# Substitutions in an antibody Fv modelled against a glycosyltransferase 2-like domain

The target is a glycosyltransferase 2-like domain-containing protein from Protostomia.

Target sequence: MKHQEDLPDTSIIVCFHNEAWSVLLRTVHSILDRTPDKLLREIILVDDFSDMPHTKDPLSKYMAQFPKVKIFRLQKREGLIRARLHGAAIAKGKVLTFLDSHCECVEG

Starting Fv, numbered sequentially along each chain: VH: EVQLQQSGAEVVRSGASVKLSCTASGFSVDSSLLHWVKQRPEKGLEWIGWILDPDFPLYVPKFQGKATMTADTSSNTAYLQLSSLTSEDTAVYYCNAIVVSGNELVNYWGQGTLVTVSA VL: DIVMTQSQKFMSTSVGDRVSITCKASQNISNALAWYQQKPGQSPKLMIYSASSRNTGVPDRFTGSGSGTDFTLTISNMQSEDLADYFCQQTFSKYLTFGAGTKLELK

The predicted pose of the binder on its target:
Amino acid sequence: MKHQEDLPDTSIIVCFHNEAWSVLLRTVHSILDRTPDKLLREIILVDDFSDMPHTKDPLSKYMAQFPKVKIFRLQKREGLIRARLHGAAIAKGKVLTFLDSHCECVEG
Amino acid sequence: EVQLQQSGAEVVRSGASVKLSCTASGFSVDSSLLHWVKQRPEKGLEWIGWILDPDFPLYVPKFQGKATMTADTSSNTAYLQLSSLTSEDTAVYYCNAIVVSGNELVNYWGQGTLVTVSA
Amino acid sequence: DIVMTQSQKFMSTSVGDRVSITCKASQNISNALAWYQQKPGQSPKLMIYSASSRNTGVPDRFTGSGSGTDFTLTISNMQSEDLADYFCQQTFSKYLTFGAGTKLELK
Repeated sequence: MKHQEDLPDTSIIVCFHNEAWSVLLRTVHSILDRTPDKLLREIILVDDFSDMPHTKDPLSKYMAQFPKVKIFRLQKREGLIRARLHGAAIAKGKVLTFLDSHCECVEG
Repeated sequence: EVQLQQSGAEVVRSGASVKLSCTASGFSVDSSLLHWVKQRPEKGLEWIGWILDPDFPLYVPKFQGKATMTADTSSNTAYLQLSSLTSEDTAVYYCNAIVVSGNELVNYWGQGTLVTVSA
Repeated sequence: DIVMTQSQKFMSTSVGDRVSITCKASQNISNALAWYQQKPGQSPKLMIYSASSRNTGVPDRFTGSGSGTDFTLTISNMQSEDLADYFCQQTFSKYLTFGAGTKLELK
């Protein structure tokens, strides 16, 4: 065994609905920049039934470059609480953190 | 039409500083990551970093202290300042952005700016 | 840093040939790899992203393949306008890096 995780890893769950492109990018890049790689299991972007074009294929294509970023697209508008529950149900990290799409990864 | 227009070639003395510009049209400089790339014939392409807005740059460690990236939304222009120039800084410098256009991502490059550092 | 190695600096080819350019990553980068084409006096042009996806407007004679550490750009039925430098780039880490390039030349 070459390597072991000594600290619990984290799934960061970000729910969004028709969020601006720059805000989605800032949120994801802030998490990737400020979270130690060993502690970040995944970023789950939960799409709460967005219909703006940039939230669809462009977002998937852009985020494909980040192996730890996953997009989970809801099939109907669920709202924040249910969107978070969907993210939690698929999360694989030992710790869960919920962020709004407007949040940068700063002291909260 | 999306375009990245870079400033003209520079000849500068060793030890000096230079500030290069990259002006965007067709999108706002603070709406996409704007990358800077250095190219020397023998060394290939080197990524310097990106800037999303004035408060959110990311630099490759090699270029921290050497390069300073800024952006001015009122002129829609990104800047790359290079300090304490040496012959190793002689290169073509590109700006590059991945811009969302409708339901497509488009990869745009400026034409490049040649910086020549004289002794 | 993730080192991207293109072992062949130059490749001689002829119009109509099948050409394969290789790129090796110093660690597993999944499919986070792009291929760029650069002609003399021009800026780089994105050809392939995510290892195998063609960028808009790129002819289907350009094919990217591989994952993990070993990647290949294949040009079937090489055309004279395909003579250029080709660079791989990893997009896996927050610090992006390029291969040194492979220049296609006429034989």

All structures and effects described here come from a structural model and remain unverified by experiment.

## 1. Heavy S31D

Heavy Ser31, in CDR-H1, grazes the target's Trp21 and Ser22. Replacing it with aspartate is predicted to destabilize the complex greatly. The mutant has no reliable binding pose, so the cause is uncertain, though a charge may be poorly tolerated at this edge.

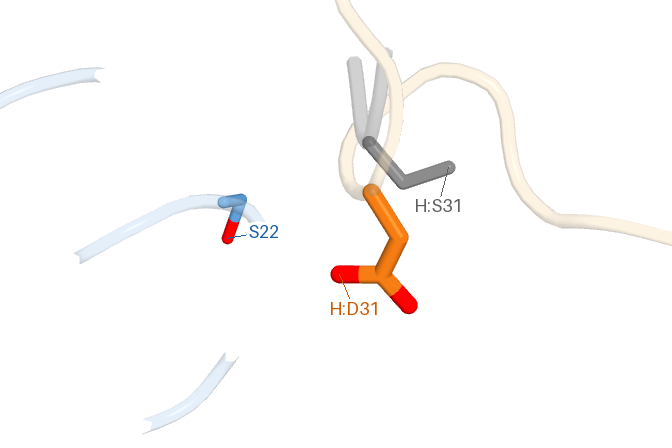
Heavy S31D beside target Ser22, with the old side chain gray, the new one orange and target residues blue. Dashes in these pictures mark polar contacts in a single prediction; some don't hold up in repeat predictions, and the text doesn't count them.

## 2. Heavy P57K

Heavy Pro57, in CDR-H2, makes no lasting contact with the target. With lysine here, predicted affinity rises, and this mutant becomes the parent sequence. Lys57 makes no steady contact either, but heavy Leu33 now meets target Leu25, and light Ser50 hydrogen-bonds to the backbone of target Ala64. Removing the rigid proline may let the Fv settle differently.

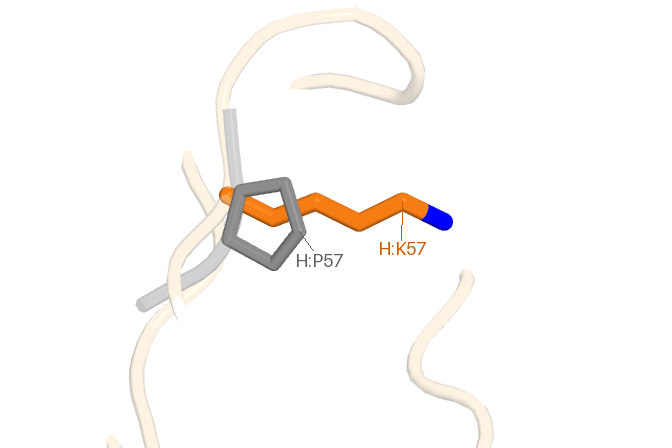
Heavy P57K, with no target residue near enough to be drawn.

## 3. Heavy L52R and light F92L

Heavy Leu52 lies against target Arg26, and light Phe92 against target Pro67. Together the substitutions give a large predicted loss, and the model cannot place the Fv with confidence. Arginine could repel Arg26, and leucine removes an aromatic face from Pro67, but neither effect is isolated.

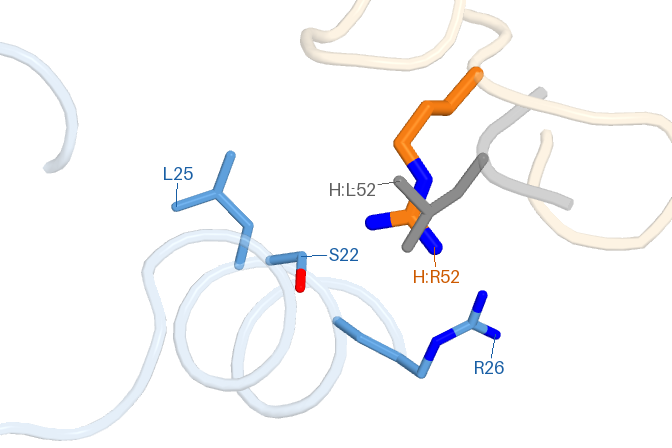
Heavy L52R near target Ser22, Leu25 and Arg26.

## 4. Heavy S31L, heavy V100W and light Y49E

Heavy Ser31 skims target Trp21 and Ser22, heavy Val100 nestles among Trp21, His54 and Pro58, and light Tyr49, a framework residue, rests on Lys61. The mutant is predicted to bind far more weakly. No dependable pose emerges. Tryptophan may overfill the valine's site, although either other substitution could be responsible.

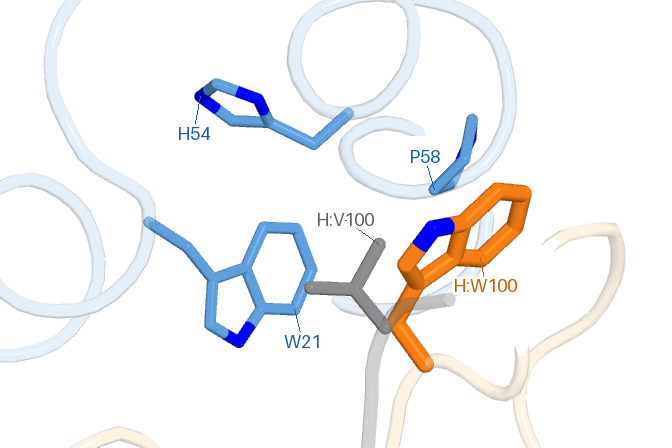
Heavy V100W with target Trp21, His54 and Pro58.

## 5. Heavy L105F

Heavy Leu105, in CDR-H3, contacts target Trp21, Pro58, Lys61 and Tyr62. Predicted affinity falls with phenylalanine. The ring keeps the other partners but loses Trp21, while heavy Leu33 parts from target Leu25. This largely hydrophobic site seems sensitive to side-chain shape.

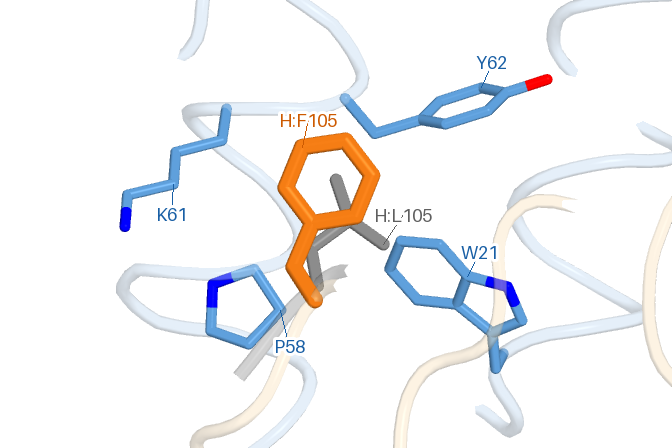
Heavy L105F among target Trp21, Pro58, Lys61 and Tyr62.

## 6. Heavy G102R and heavy L105P

Heavy Gly102 brushes target Pro53, His54 and Pro58, close to the patch that heavy Leu105 fills. This pair is predicted to destabilize the complex. Arg102 finds no stable partner, and Pro105 reaches Pro58 and Lys61 but neither Trp21 nor Tyr62. Poorer filling of the site is plausible, though the arginine may contribute.

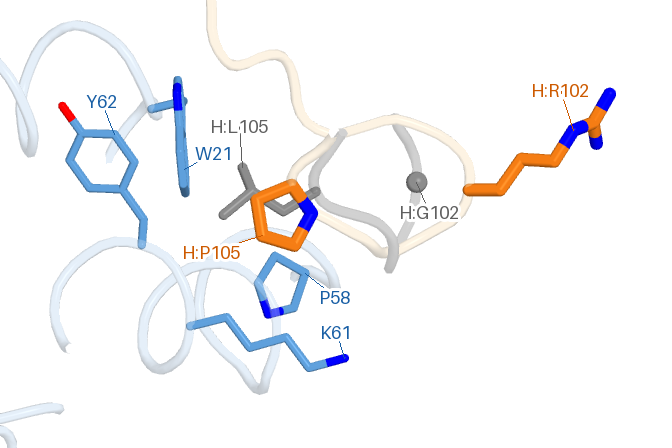
Heavy L105P and G102R with target Trp21, Pro58, Lys61 and Tyr62.

## 7. Heavy L105F and light S30R

The phenylalanine substitution at heavy Leu105 recurs, joined by arginine at light Ser30, which touches target Pro67. Predicted affinity drops sharply, and the pose becomes uncertain. Because L105F alone is less damaging, light Arg30 appears to add to the loss, perhaps by crowding the Pro67 loop.

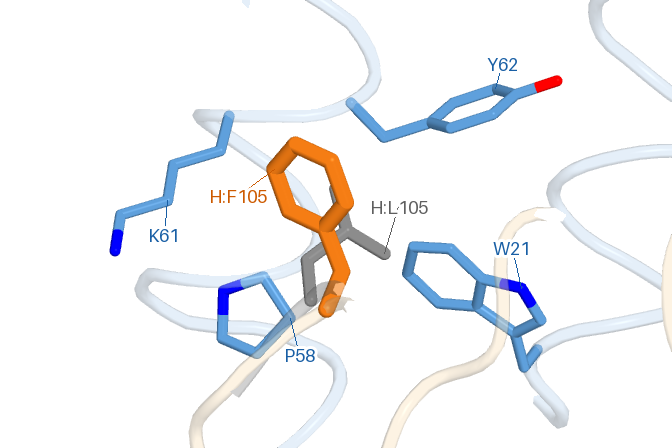
Heavy L105F with target Trp21, Pro58, Lys61 and Tyr62.

## 8. Heavy D55N

Heavy Asp55, in CDR-H2, has no consistent partner on the target. Asparagine leaves predicted affinity essentially unchanged, and the parent sequence is retained. Asn55 also stays out of contact, suggesting that this charge matters little.

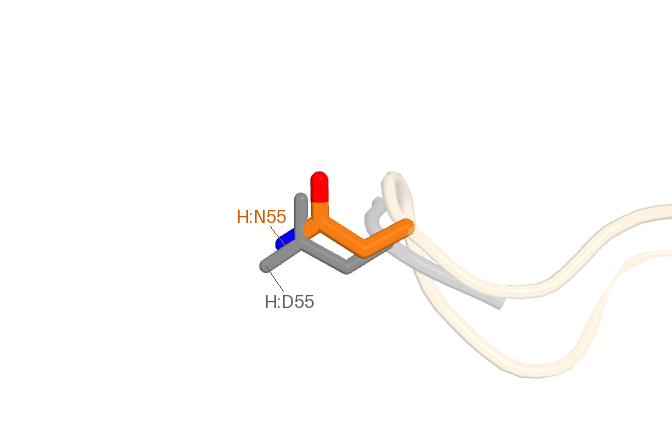
Heavy D55N, with no target residue within drawing range.

## 9. Heavy D30S and heavy I98L

Heavy Asp30 lightly touches target Ser22, and heavy Ile98 leans on target Tyr62. The mutant is predicted to bind more tightly, and both substitutions enter the parent sequence. Ser30 and Leu98 keep the same partners, so the contacts do not explain the gain or show which substitution supplies it.

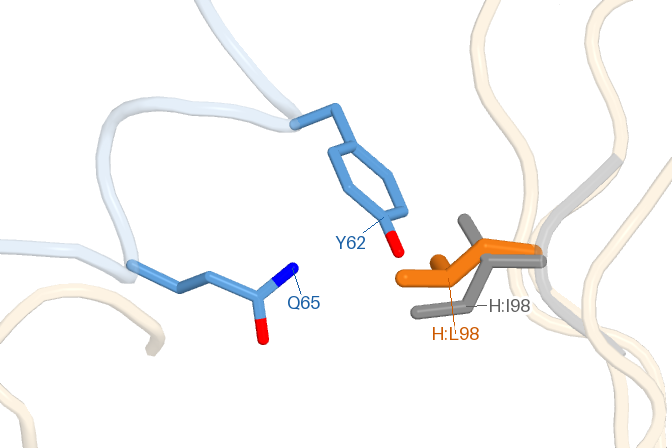
Heavy I98L beside target Tyr62 and Gln65.

## 10. Heavy F56E and light S50M

Heavy Phe56 covers target Arg26, His29 and Ser30, while light Ser50 hydrogen-bonds to the Ala64 backbone. The result is a large predicted loss. Glu56 still touches Ser30 and forms a salt bridge with target Arg34, but lies near the like-charged Asp33. Met50 contacts Ala64 without the hydrogen bond.

Elsewhere, heavy Asp55 takes over the salt bridge to target Arg26 from heavy Asp53, and hydrogen bonds from heavy Leu105 and light Asn55 to target Lys61 disappear. The new contacts apparently cannot offset the lost aromatic packing and hydrogen bonds.

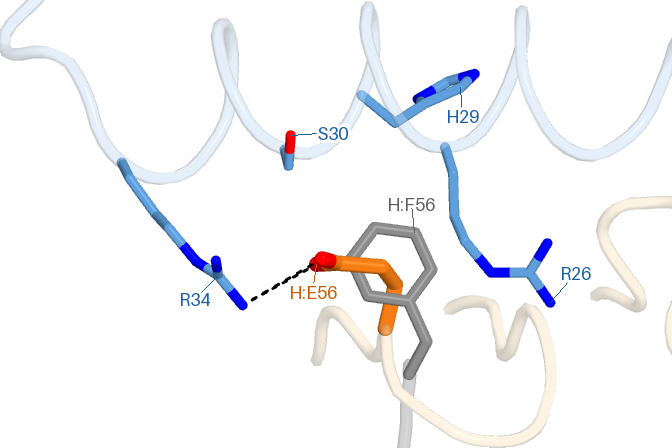
Heavy F56E with target Arg26, His29, Ser30 and Arg34.

## 11. Heavy L33I and heavy L98S

Heavy Leu33 sits against target Leu25 and His29, and heavy Leu98 against Tyr62. Predicted affinity is about the same, and neither substitution is carried forward. Ile33 preserves the packing, whereas Ser98 lets go of Tyr62. That contact may be dispensable, unless the two effects cancel.

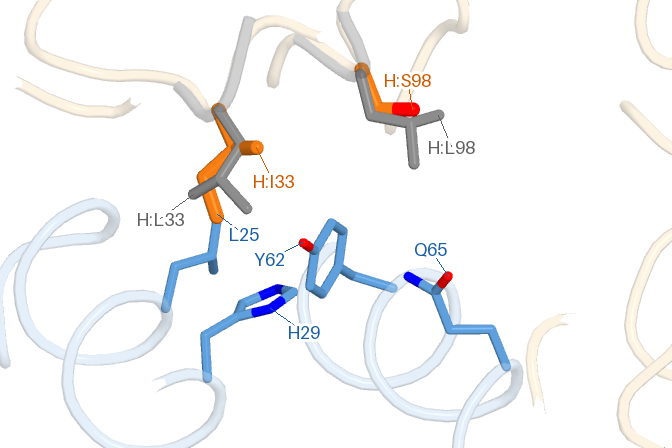
Heavy L33I and L98S with target Leu25, His29, Tyr62 and Gln65.

## 12. Heavy S32F and heavy F56D

Heavy Ser32 only just reaches target Trp21, while heavy Phe56 spans Arg26, His29 and Ser30. Predicted affinity is much lower in this mutant. Phe32 settles against Trp21, and heavy Leu52 gains target Ser22. Asp56 forms a salt bridge with Arg26 but abandons His29 and Ser30. As with glutamate, an acid seems a poor replacement for the ring, although neither is tested alone.

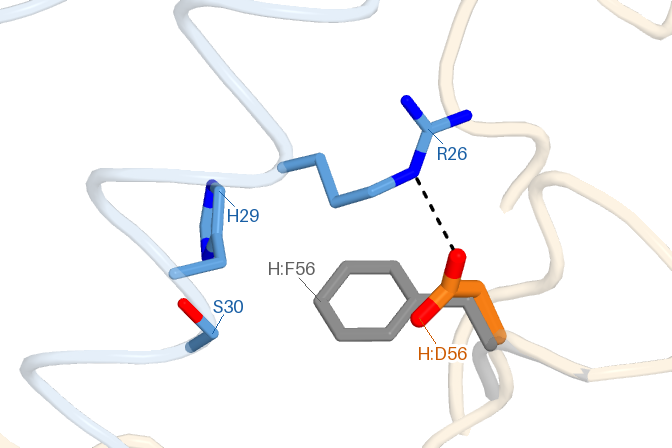
Heavy F56D near target Arg26, His29 and Ser30.

## 13. Light T91V

Light Thr91, in CDR-L3, hydrogen-bonds to the backbone of target Gln65. The valine mutant is predicted to bind more weakly. Valine has nearly the same shape and still touches Gln65, so the missing hydroxyl and its hydrogen bond are the likely cause.

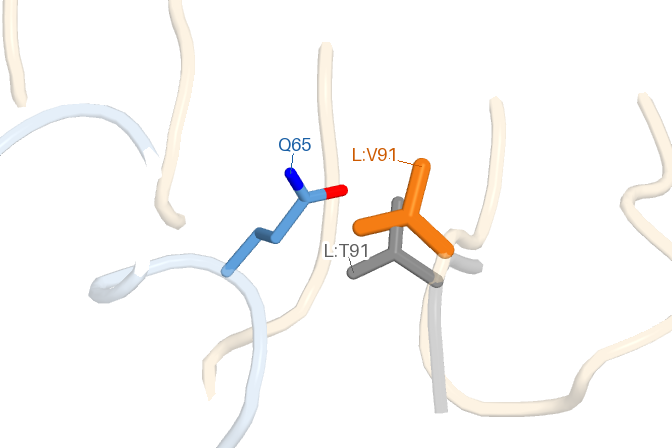
Light T91V beside target Gln65.

## 14. Heavy S32A, heavy L105I and light I29V

Heavy Ser32 and light Ile29 make glancing contact with target Trp21 and Pro67, respectively. Heavy Leu105 fills its usual site and forms a backbone hydrogen bond with target Lys61. These conservative substitutions are predicted to destabilize the complex severely. Yet Ile105 keeps all of leucine's interactions, Val29 still grazes Pro67, and Ala32 merely shifts toward target Leu25. The contacts leave this loss unexplained.

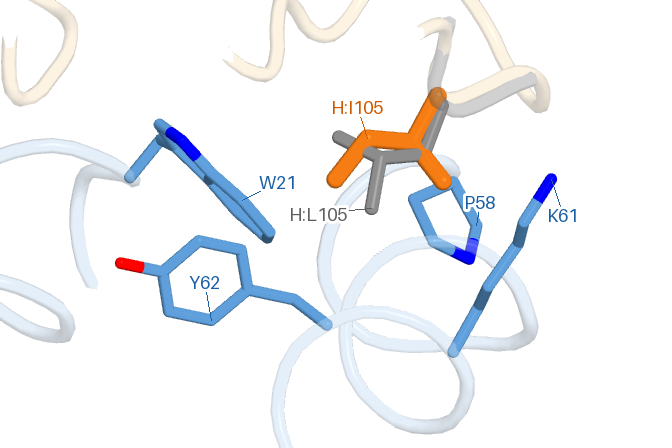
Heavy L105I among target Trp21, Pro58, Lys61 and Tyr62.

## 15. Heavy G102K, heavy N103D and light F92Y

Heavy Gly102 skirts target Pro53, His54 and Pro58, heavy Asn103 skirts Pro53, Asp57 and Pro58, and light Phe92 rests on Pro67. Predicted affinity is higher, making this mutant the parent sequence. Tyr92 retains Pro67 and adds packing and a hydrogen bond with target Asp37. Asp103 moves against Pro53, Lys102 has no steady partner, and light Tyr49 gains target Ala64. The tyrosine hydroxyl is a plausible contributor, but its share cannot be separated.

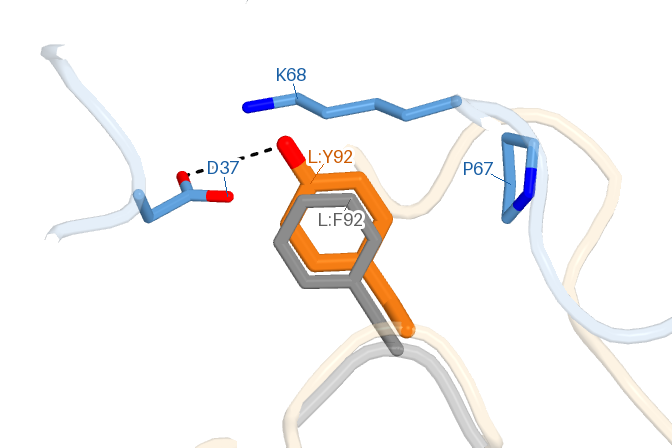
Light F92Y with target Asp37, Pro67 and Lys68.

## 16. Heavy L33F, heavy D53K and light Y92R

Heavy Leu33 contacts target Leu25 and His29, heavy Asp53 forms a salt bridge with Arg26, and light Tyr92 links Asp37 and Pro67. The combination gives a predicted loss. Phe33 keeps leucine's partners, but Lys53 sets a positive charge beside Arg26. Arg92 stays on Pro67 and pairs with Asp37, yet approaches target Lys68. Repulsion at either site may outweigh the new salt bridge.

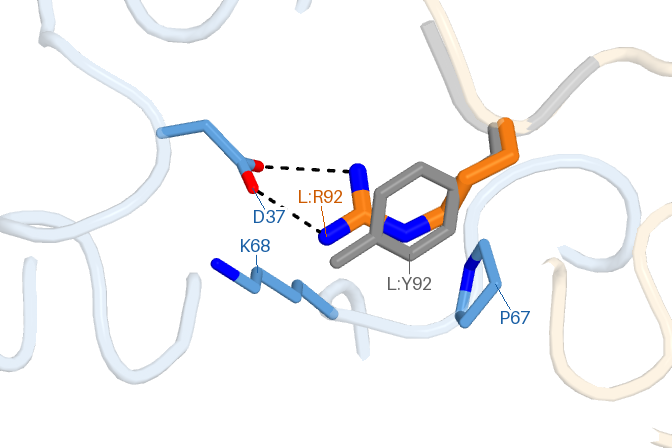
Light Y92R with target Asp37, Pro67 and Lys68.

## The resulting design and what the target favors

Mutant 15 is the best design overall, carrying heavy D30S, P57K, I98L, G102K and N103D with light F92Y. It is predicted to bind far more tightly than the starting Fv, through a confidently modelled interface.

Final sequence: VH: EVQLQQSGAEVVRSGASVKLSCTASGFSVSSSLLHWVKQRPEKGLEWIGWILDPDFKLYVPKFQGKATMTADTSSNTAYLQLSSLTSEDTAVYYCNALVVSKDELVNYWGQGTLVTVSA VL: DIVMTQSQKFMSTSVGDRVSITCKASQNISNALAWYQQKPGQSPKLMIYSASSRNTGVPDRFTGSGSGTDFTLTISNMQSEDLADYFCQQTYSKYLTFGAGTKLELK

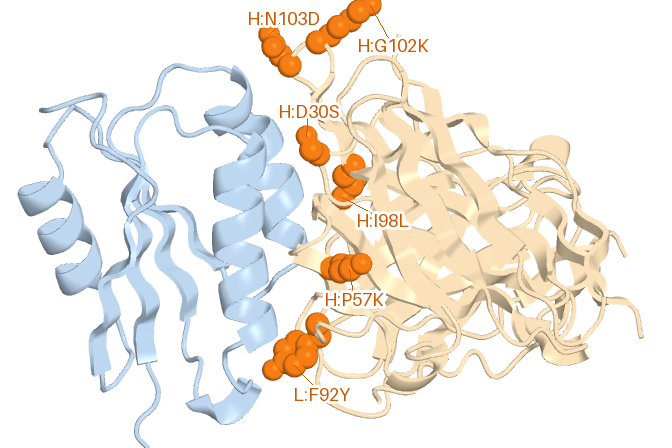
The final complex, with the target pale blue, the Fv pale orange and side chains that differ from the start as orange spheres.

Along the target helix bearing Leu25, Arg26 and His29, the predictions favor hydrophobic side chains: leucine or isoleucine at heavy 33, Trp50, Leu52 and an aromatic ring at heavy 56, with heavy Asp53 countering Arg26. At the target patch around Trp21, Pro58 and Tyr62, they favor compact aliphatic residues, heavy Val100 and especially Leu105.

The light chain supplies much of the polar recognition. The favored design has hydroxyls at light 50 and 91 for the target's Ala64 and Gln65 backbone, Tyr49 and Asn55 against target Lys61, Tyr92 between target Pro67 and Asp37, and Lys94 opposite target Asp33.

The predictions argue against aspartate at heavy 31, phenylalanine at heavy 105 and removal of the light Thr91 hydroxyl. Combined substitutions suggest, less directly, avoiding acids at heavy 56, positive charges facing target Arg26, and bulky residues at heavy 100 or light 30. A new salt bridge does not ensure a predicted gain when it comes with lost packing or a like charge nearby.